The surface this nanobody covers on dephospho-CoA kinase from Methylophaga is a patch of strands, helices and connecting loops, where charged side chains lie among hydrophobic ones. Every structure and outcome here is computed, and none is measured.

Target sequence: MLRVGLTGGAASGKSTVCKLLAEGGAKIIDADRLAKELSAPDQPAWRSILQTFGNQYALDDGQLDRKALRELIFTDEAARSKLEQILHPPIRKAIIAQMHNATADLVVIAVPLLIEAQMQDLFDRILVITADDKVKQQRLQQRDAISPQLARQILNAQIDEQRRLHYADDIIDNNHSQHALASQVEMLLKVYRQHCHFNKPAQ

Starting nanobody: QVQLQESGGGLVQPGGSLRLSCAASGDISGLFFTGWYRQSPGKQRELVATINSYGIKYHVYSVKGRFTISRENAKNAWYLQMNSLKPEDTGVYYCHARDADKYNSWGQGTQVTVSS

Folding the sequences together gives this model.
């Protein structure tokens, strides 16, 4: 089993690359989905979040108001640190468990804040999805329907691209056409399939 | 672990060209991540370009279209062709490699100075 940590700045195209990798036979684990499951109503993280930030972050159905929490943590560094302290330990444990239970030769774990959360040790290789800052800002404004100022704040709250690239074992450049992106993923899948010759026991 | 040595730095006028070479002490086929960093005065070391063992290239935005990375596994070397040089390209250029065990190797650096 080859374990790949996939990351990149906000709106770099991580979900598109994950889709292409899945079409090529990779098992995809999405850390954002794990965070939702671990913070579902009555879960320990759900209770801790509401105790820390207040019940105004619970919707009528009991789910967390994730849009409001995301806006809070990108504008308030102290709030982000508290939320991370609640979520990172159970997310890390859940990633380890899912990798242990996986039967695929190639497992790709999408972790948007992989480097910031210091999760590099969980993976055999780090794949960074990169795009130019202007391109990421425009995509983020459109995807999340937010102001240019908030989009810039979100990008500035993440580590800069140079620091992220420092940890990369593989890089996909998402500044070009969808065809160019698919070609890079196809080449990368050939590399990963050559490395998927044995299961590594989790120790 | 390979030893790395840069060459090809120097003084050049704006608009000029230089070609940097990185020579490795041994076989580079196991080096999945090879590239060039630079350090400008008063700044942190920054990535300039990478090329992996499969020929996938990446260049940072500030050098796209001006710099070209290349790699020759048979010669245990990789290169940075620098064209249309600007004063802001001045700095110490380091070759860099990372192997499959995530061990990093660095050269000692070569000075590039672009001045009018």
């Amino acid at each position: 089993m080859l374990r790949v940590g996939l990351t990149g700045g906000a709106a770099s195209g991580k979900s598109t690359v994950c889709k292409l990798l899945a079409e090529g036979g990779a098992k995809i684990i999405d850390a954002d989905r794990l965070a939702k499951e671990l913070s579902a109503p009555d879960q320990p993280a759900w209770r801790s979040i509401l105790q820390t930030f207040g019940n105004q972050y619970a919707l009528d159905d009991g789910q967390l108001d994730r849009k409001a929490l995301r806006e809070l943590i990108f504008t308030d560094e102290a709030a982000r640190s508290k939320l991370e302290q609640i979520l990172h330990p159970p997310i890390r444990k859940a990633i380890i468990a899912q990798m242990h239970n996986a039967t695929a030769d190639l497992v790709v774990i999408a972790v948007p804040l992989l480097i910031e959360a210091q999760m590099q040790d969980l993976f055999d290789r780090i794949l960074v999805i990169t795009a130019d800052d202007k391109v990421k800002q425009q995509r983020l404004q459109q995807r999340d329907a937010i102001s240019p100022q908030l989009a810039r704040q979100i990008l500035n709250a993440q580590i800069d691209e140079q620091r992220r690239l420092h940890y990369a074992d593989d890089i996909i450049d998402n500044n070009h056409s969808q065809h160019a992106l698919a070609s890079q993923v196809e080449m990368l899948l050939k590399v990963y399939r050559q490395h998927c010759h044995f299961n590594k026991p989790a120790q | 672990q390979v030893q790395l040595q840069e060459s090809g730095g120097g003084l050049v006028q704006p608009g000029g060209s230089l070609r940097l070479s990185c020579a490795a002490s041994g076989d580079i086929s196991g080096l999945f991540f090879t590239g060039w960093y630079r350090q400008s005065p008063g700044k942190q070391r920054e990535l300039v370009a990478t090329i992996n063992s499969y020929g996938i290239k990446y260049h940072v935005y500030s050098v796209k279209g001006r710099f070209t990375i290349s790699r020759e596994n048979a010669k245990n070397a990789w290169y940075l062709q620098m064209n249309s040089l600007k004063p802001e390209d001045t700095g110490v250029y380091y070759c860099h490699a990372r192997d499959a065990d995530k061990y990093n190797s660095w050269g000692q650096g070569t000075q590039v100075t672009v001045s009018s």

Residues are numbered sequentially along each chain, not by an antibody scheme. Each round mutates the working design, the best nanobody so far, and compares the variant with it.

Problem: Could Y54F boost predicted affinity for the target? Y54, in CDR2, rests against target V191 and hydrogen-bonds to Q194.

Solution: No, it is predicted to reduce binding. The variant has no reliable modelled pose. Phenylalanine lacks the hydroxyl, which may help position the loop in this design. Y54 stays.

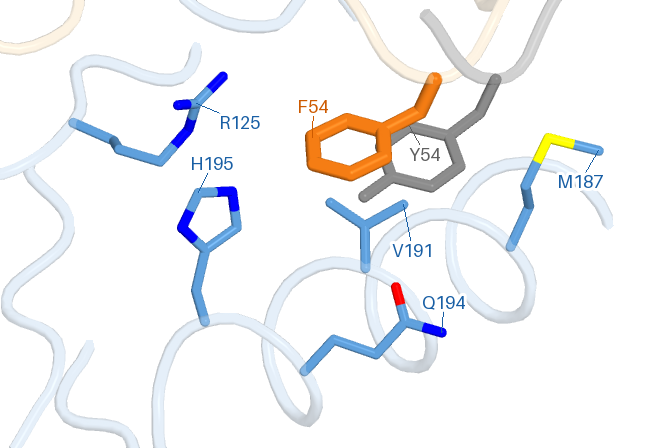
Y54F near target R125, V191, Q194 and H195, with the old side chain gray, the new one orange and target residues blue. In every panel, a dashed line is a polar contact in that particular model; the text counts only contacts that most of the models share.

Problem: How does Y58T change predicted affinity? Y58, in CDR2, lies against target T130, L165, I171 and D173.

Solution: It probably lowers it, and the modelled complex becomes uncertain. Threonine is presumably too short to cover what the ring does. The starting design stands.

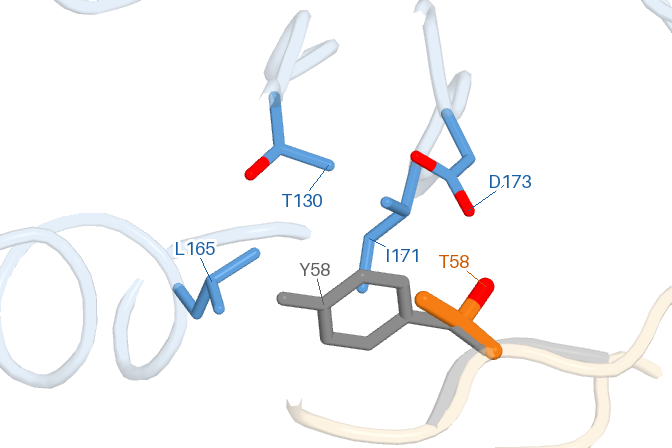
Y58T laid onto the earlier pose, with target T130, L165, I171 and D173.

Problem: What does Y58R do to binding? It replaces the same ring, whose target neighbors include the acidic D173.

Solution: It is predicted to weaken binding, with no dependable pose. Arginine could in principle pair with aspartate, but may suit the hydrophobic L165 and I171 poorly. It is dropped.

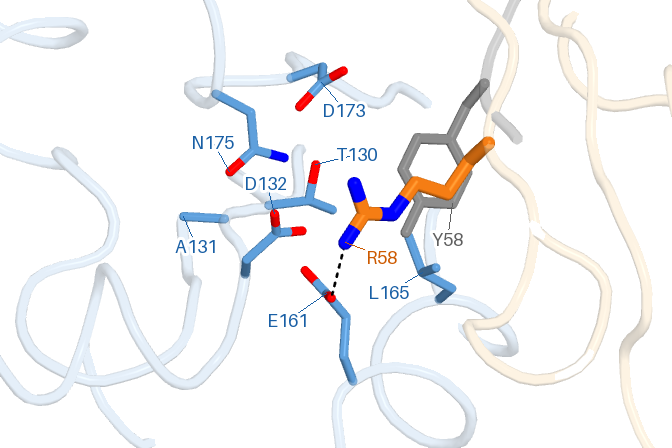
Y58R near target T130, D132, L165 and D173.

Problem: Could R98Y weaken the interaction? R98, in CDR3, hydrogen-bonds to the target backbone at H166 and A168.

Solution: Yes, it is expected to, and no convincing pose emerges. Tyrosine probably cannot replace a flexible, positive side chain that donates hydrogen bonds to backbone oxygens. R98 stays.

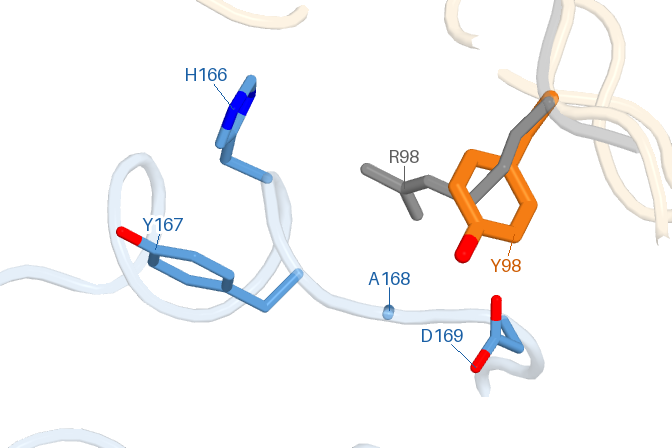
R98Y laid onto the earlier pose, with target H166, Y167, A168 and D169.

Problem: Would Y58K hurt how the nanobody sticks? Lysine replaces the ring on target T130, L165, I171 and D173.

Solution: Yes, it is predicted to hurt, leaving the binding mode unsettled. As with arginine, length and positive charge seem a poor substitute for a flat ring. Y58 remains.

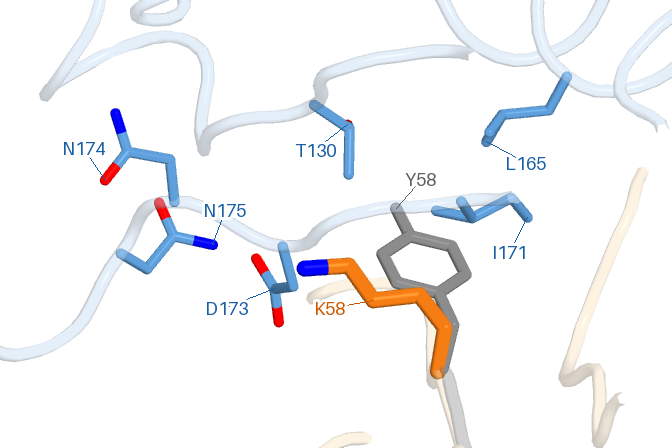
Y58K laid onto the earlier pose, with target T130, L165, I171 and D173.

Problem: Does F33W improve, impair or maintain binding? F33, in CDR1, touches target A168, D169 and I171.

Solution: It is expected to impair binding, and the variant cannot be placed with confidence. The rigid double ring may fit this spot badly. The mutation is discarded.

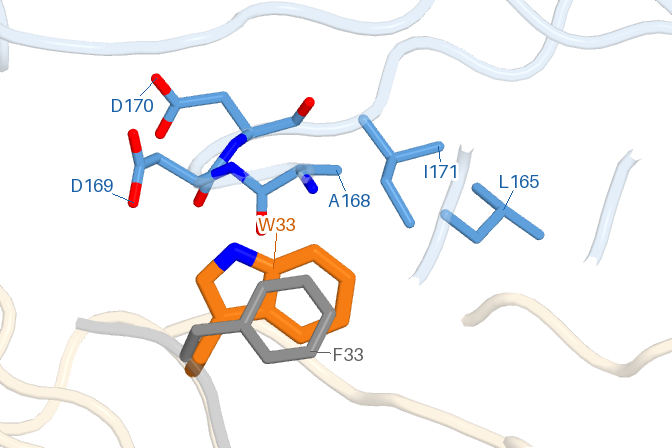
F33W near target L165, A168, D169 and I171.

Problem: Could Y58I boost predicted affinity? It puts a branched hydrocarbon where the tyrosine meets target T130, L165, I171 and D173.

Solution: No, it is predicted to reduce binding, again without a trustworthy pose. Hydrophobicity alone appears insufficient, so tyrosine's shape, its hydroxyl or both may matter. The working design is unchanged.

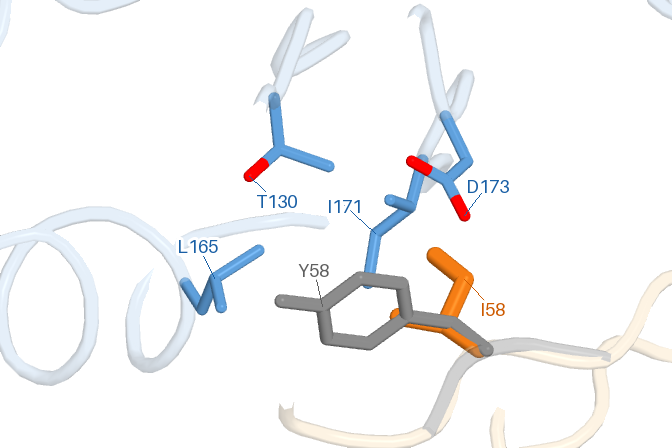
Y58I laid onto the earlier pose, with target T130, L165, I171 and D173.

Problem: How does S53D change predicted affinity? S53, in CDR2, has no consistent contact with the target.

Solution: It probably raises it. D53 forms a salt bridge with target R125, which seems to outweigh having the like-charged D170 nearby. The interface also shifts: binder N52 hydrogen-bonds to D170, Y54 reaches R125, and F32 trades H195 for D169, while F33 loses I171 and Y61 loses D132. S53D enters the working design.

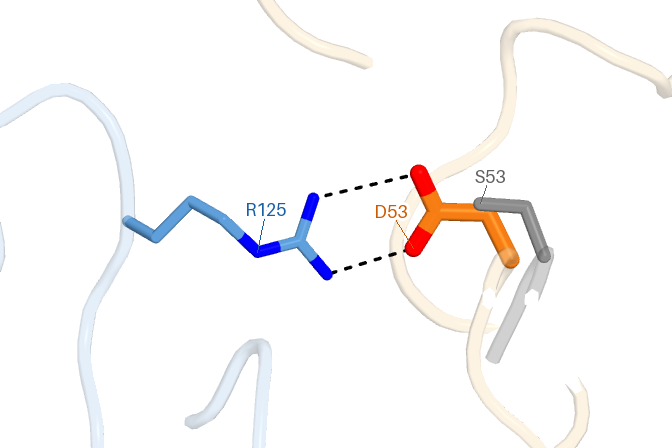
S53D with target R125, the old binder laid onto the new pose.

Problem: What does Y54F do to binding with D53 in place? Y54 now lies against target R125, V191 and Y192 and hydrogen-bonds to H195.

Solution: It is predicted to strengthen binding. F54 keeps those neighbors and packs against H195 instead, though binder I56 loses touch with target L188. With D53 holding the loop, the hydroxyl may be dispensable and the more hydrophobic ring a better fit. The same mutation can thus fare differently in different backgrounds. Y54F is kept.

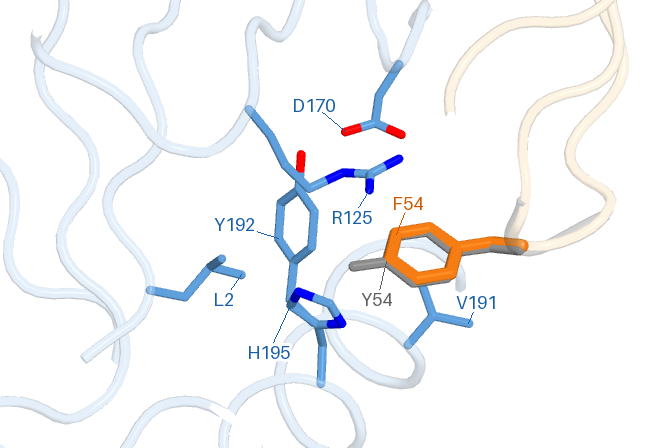
Y54F among target R125, V191, Y192 and H195.

Problem: Could F33Y weaken the interaction? In the current model, F33 touches target A168, D169 and, once again, I171.

Solution: Yes, it is expected to weaken it. Y33 keeps A168 and D169 but loses I171. The added hydroxyl gains no hydrogen bond to the target and may nudge the ring aside. F33 stays.

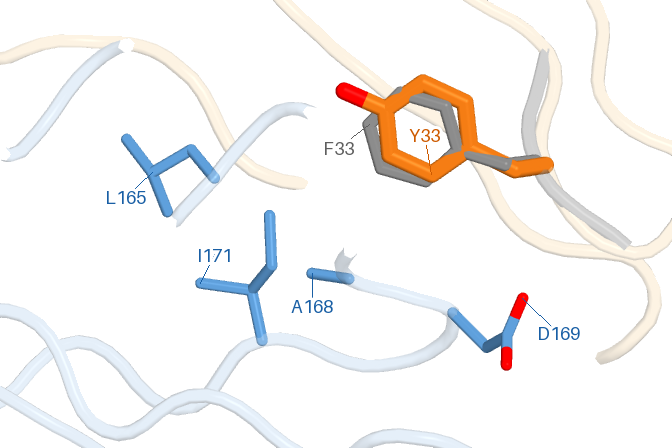
F33Y near target L165, A168, D169 and I171.

Problem: Would K102R hurt how the nanobody sticks? K102, in CDR3, forms a salt bridge with target D169.

Solution: No, it is actually predicted to help. R102 preserves the bridge and also leans on target I126. Its broad guanidinium group probably adds packing without giving up the charge. K102R joins the working design.

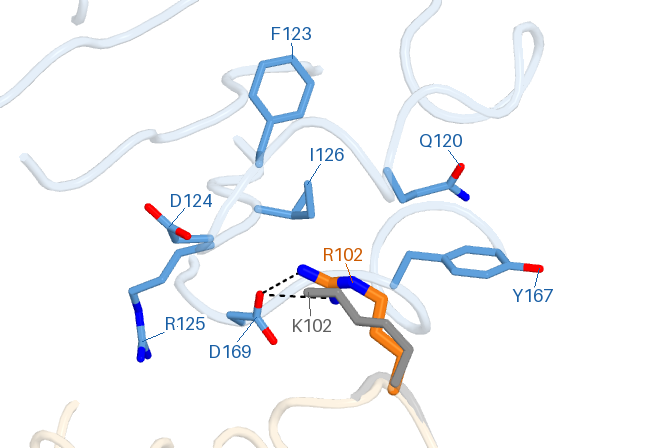
K102R near target F123, I126 and D169.

Problem: Does R98K improve, impair or maintain binding? R98 now hydrogen-bonds to the target backbone at H166, Y167 and A168, packs against Y167 and pairs with D169.

Solution: It is predicted to impair binding. K98 retains the backbone bonds and salt bridge but loses the packing on Y167. Together with R98Y, this suggests the site wants both arginine's charge and its flat tip. R98 is retained.

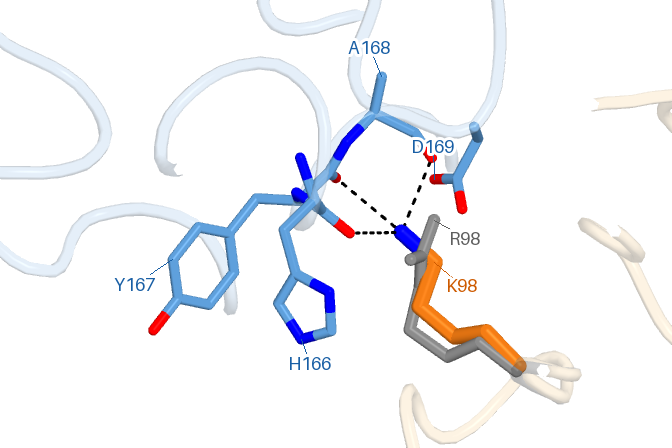
R98K with target H166, Y167, A168 and D169.

Problem: Could F33R boost predicted affinity? It exchanges the ring on target A168, D169 and I171 for a long, positive side chain.

Solution: Yes, it is expected to boost binding. R33 hydrogen-bonds to the target backbone at L165, H166 and A168 and rests against H166, while binder N52 loses a backbone bond to D169. Arginine can probably reach and satisfy carbonyl oxygens that none of the aromatic rings serves well. F33R is carried forward.

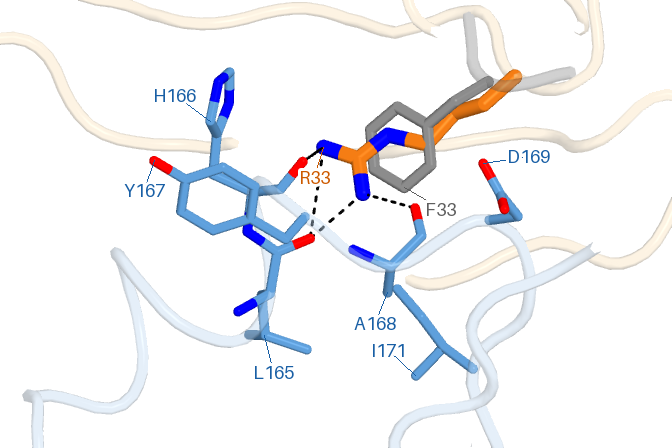
F33R with target L165, H166, A168, D169 and I171.

Problem: How does N52V change predicted affinity? N52, in CDR2, hydrogen-bonds to target D170.

Solution: It probably lowers it sharply. V52 touches I171 but cannot make that bond. Binder F54 loses R125 and Y192, and H96 loses H166, while F32 and D53 pick up H195. These wider changes suggest that N52 helps seat the whole loop. The mutation is rejected.

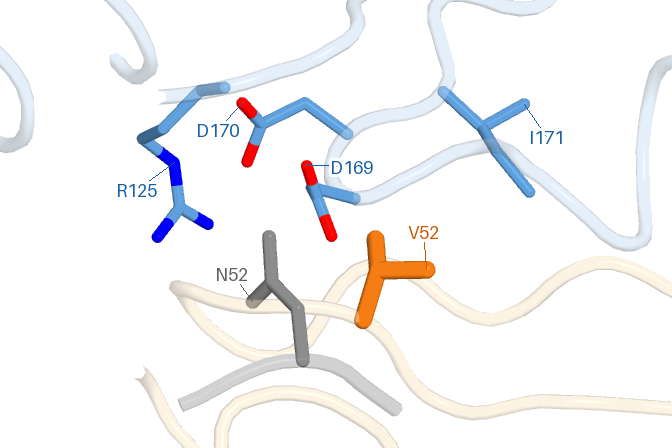
N52V near target R125, D169, D170 and I171.

Problem: What does N52S do to binding? A smaller polar side chain replaces the amide bonded to target D170.

Solution: It is predicted to weaken binding, though less than valine does. S52 keeps the D170 bond, and binder D53 no longer sits close to that like charge. However, I56 moves from M187 to D170, and R98 loses its bridge to D169. The shorter serine may hold the interface in a less favorable position. N52 stays.

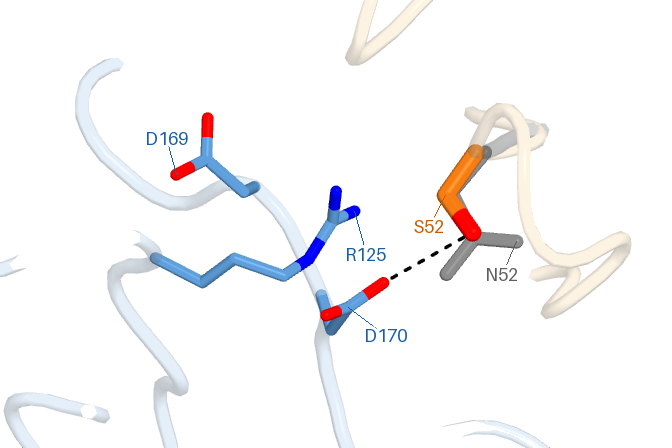
N52S near target R125, D169 and D170.

The best design carries F33R, S53D, Y54F and K102R. It is predicted to bind far better than the starting nanobody, with a confidently modelled interface.

Final nanobody: QVQLQESGGGLVQPGGSLRLSCAASGDISGLFRTGWYRQSPGKQRELVATINDFGIKYHVYSVKGRFTISRENAKNAWYLQMNSLKPEDTGVYYCHARDADRYNSWGQGTQVTVSS

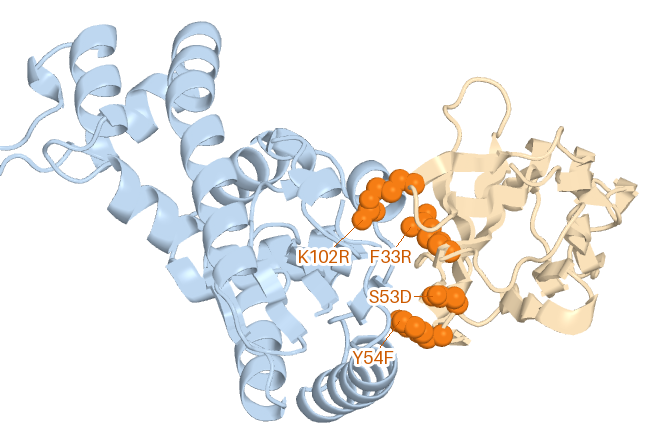
The final complex, with the target pale blue, the binder pale orange and the mutated side chains as orange spheres.

For this target, the predictions favor arginine at binder positions 33, 98 and 102. R33 and R98 donate hydrogen bonds to the target backbone from L165 to A168, while R98 and R102 pair with D169. Lysine does less well at 98 and 102, as do the aromatic rings tried at 33 and 98.

In CDR2, they favor asparagine at 52 for target D170, aspartate at 53 for R125, and phenylalanine at 54 against V191, Y192 and H195, this last only with D53 present. Position 58 wants tyrosine over T130, L165, I171 and D173. The changes to avoid are small, branched or positive replacements for Y58, a shorter side chain at 52 and, above all, loss of that position's hydrogen bond. Framework contacts, including binder L47 with target Q162 and K64 with D173, also support the modelled interface but remain untested by mutation.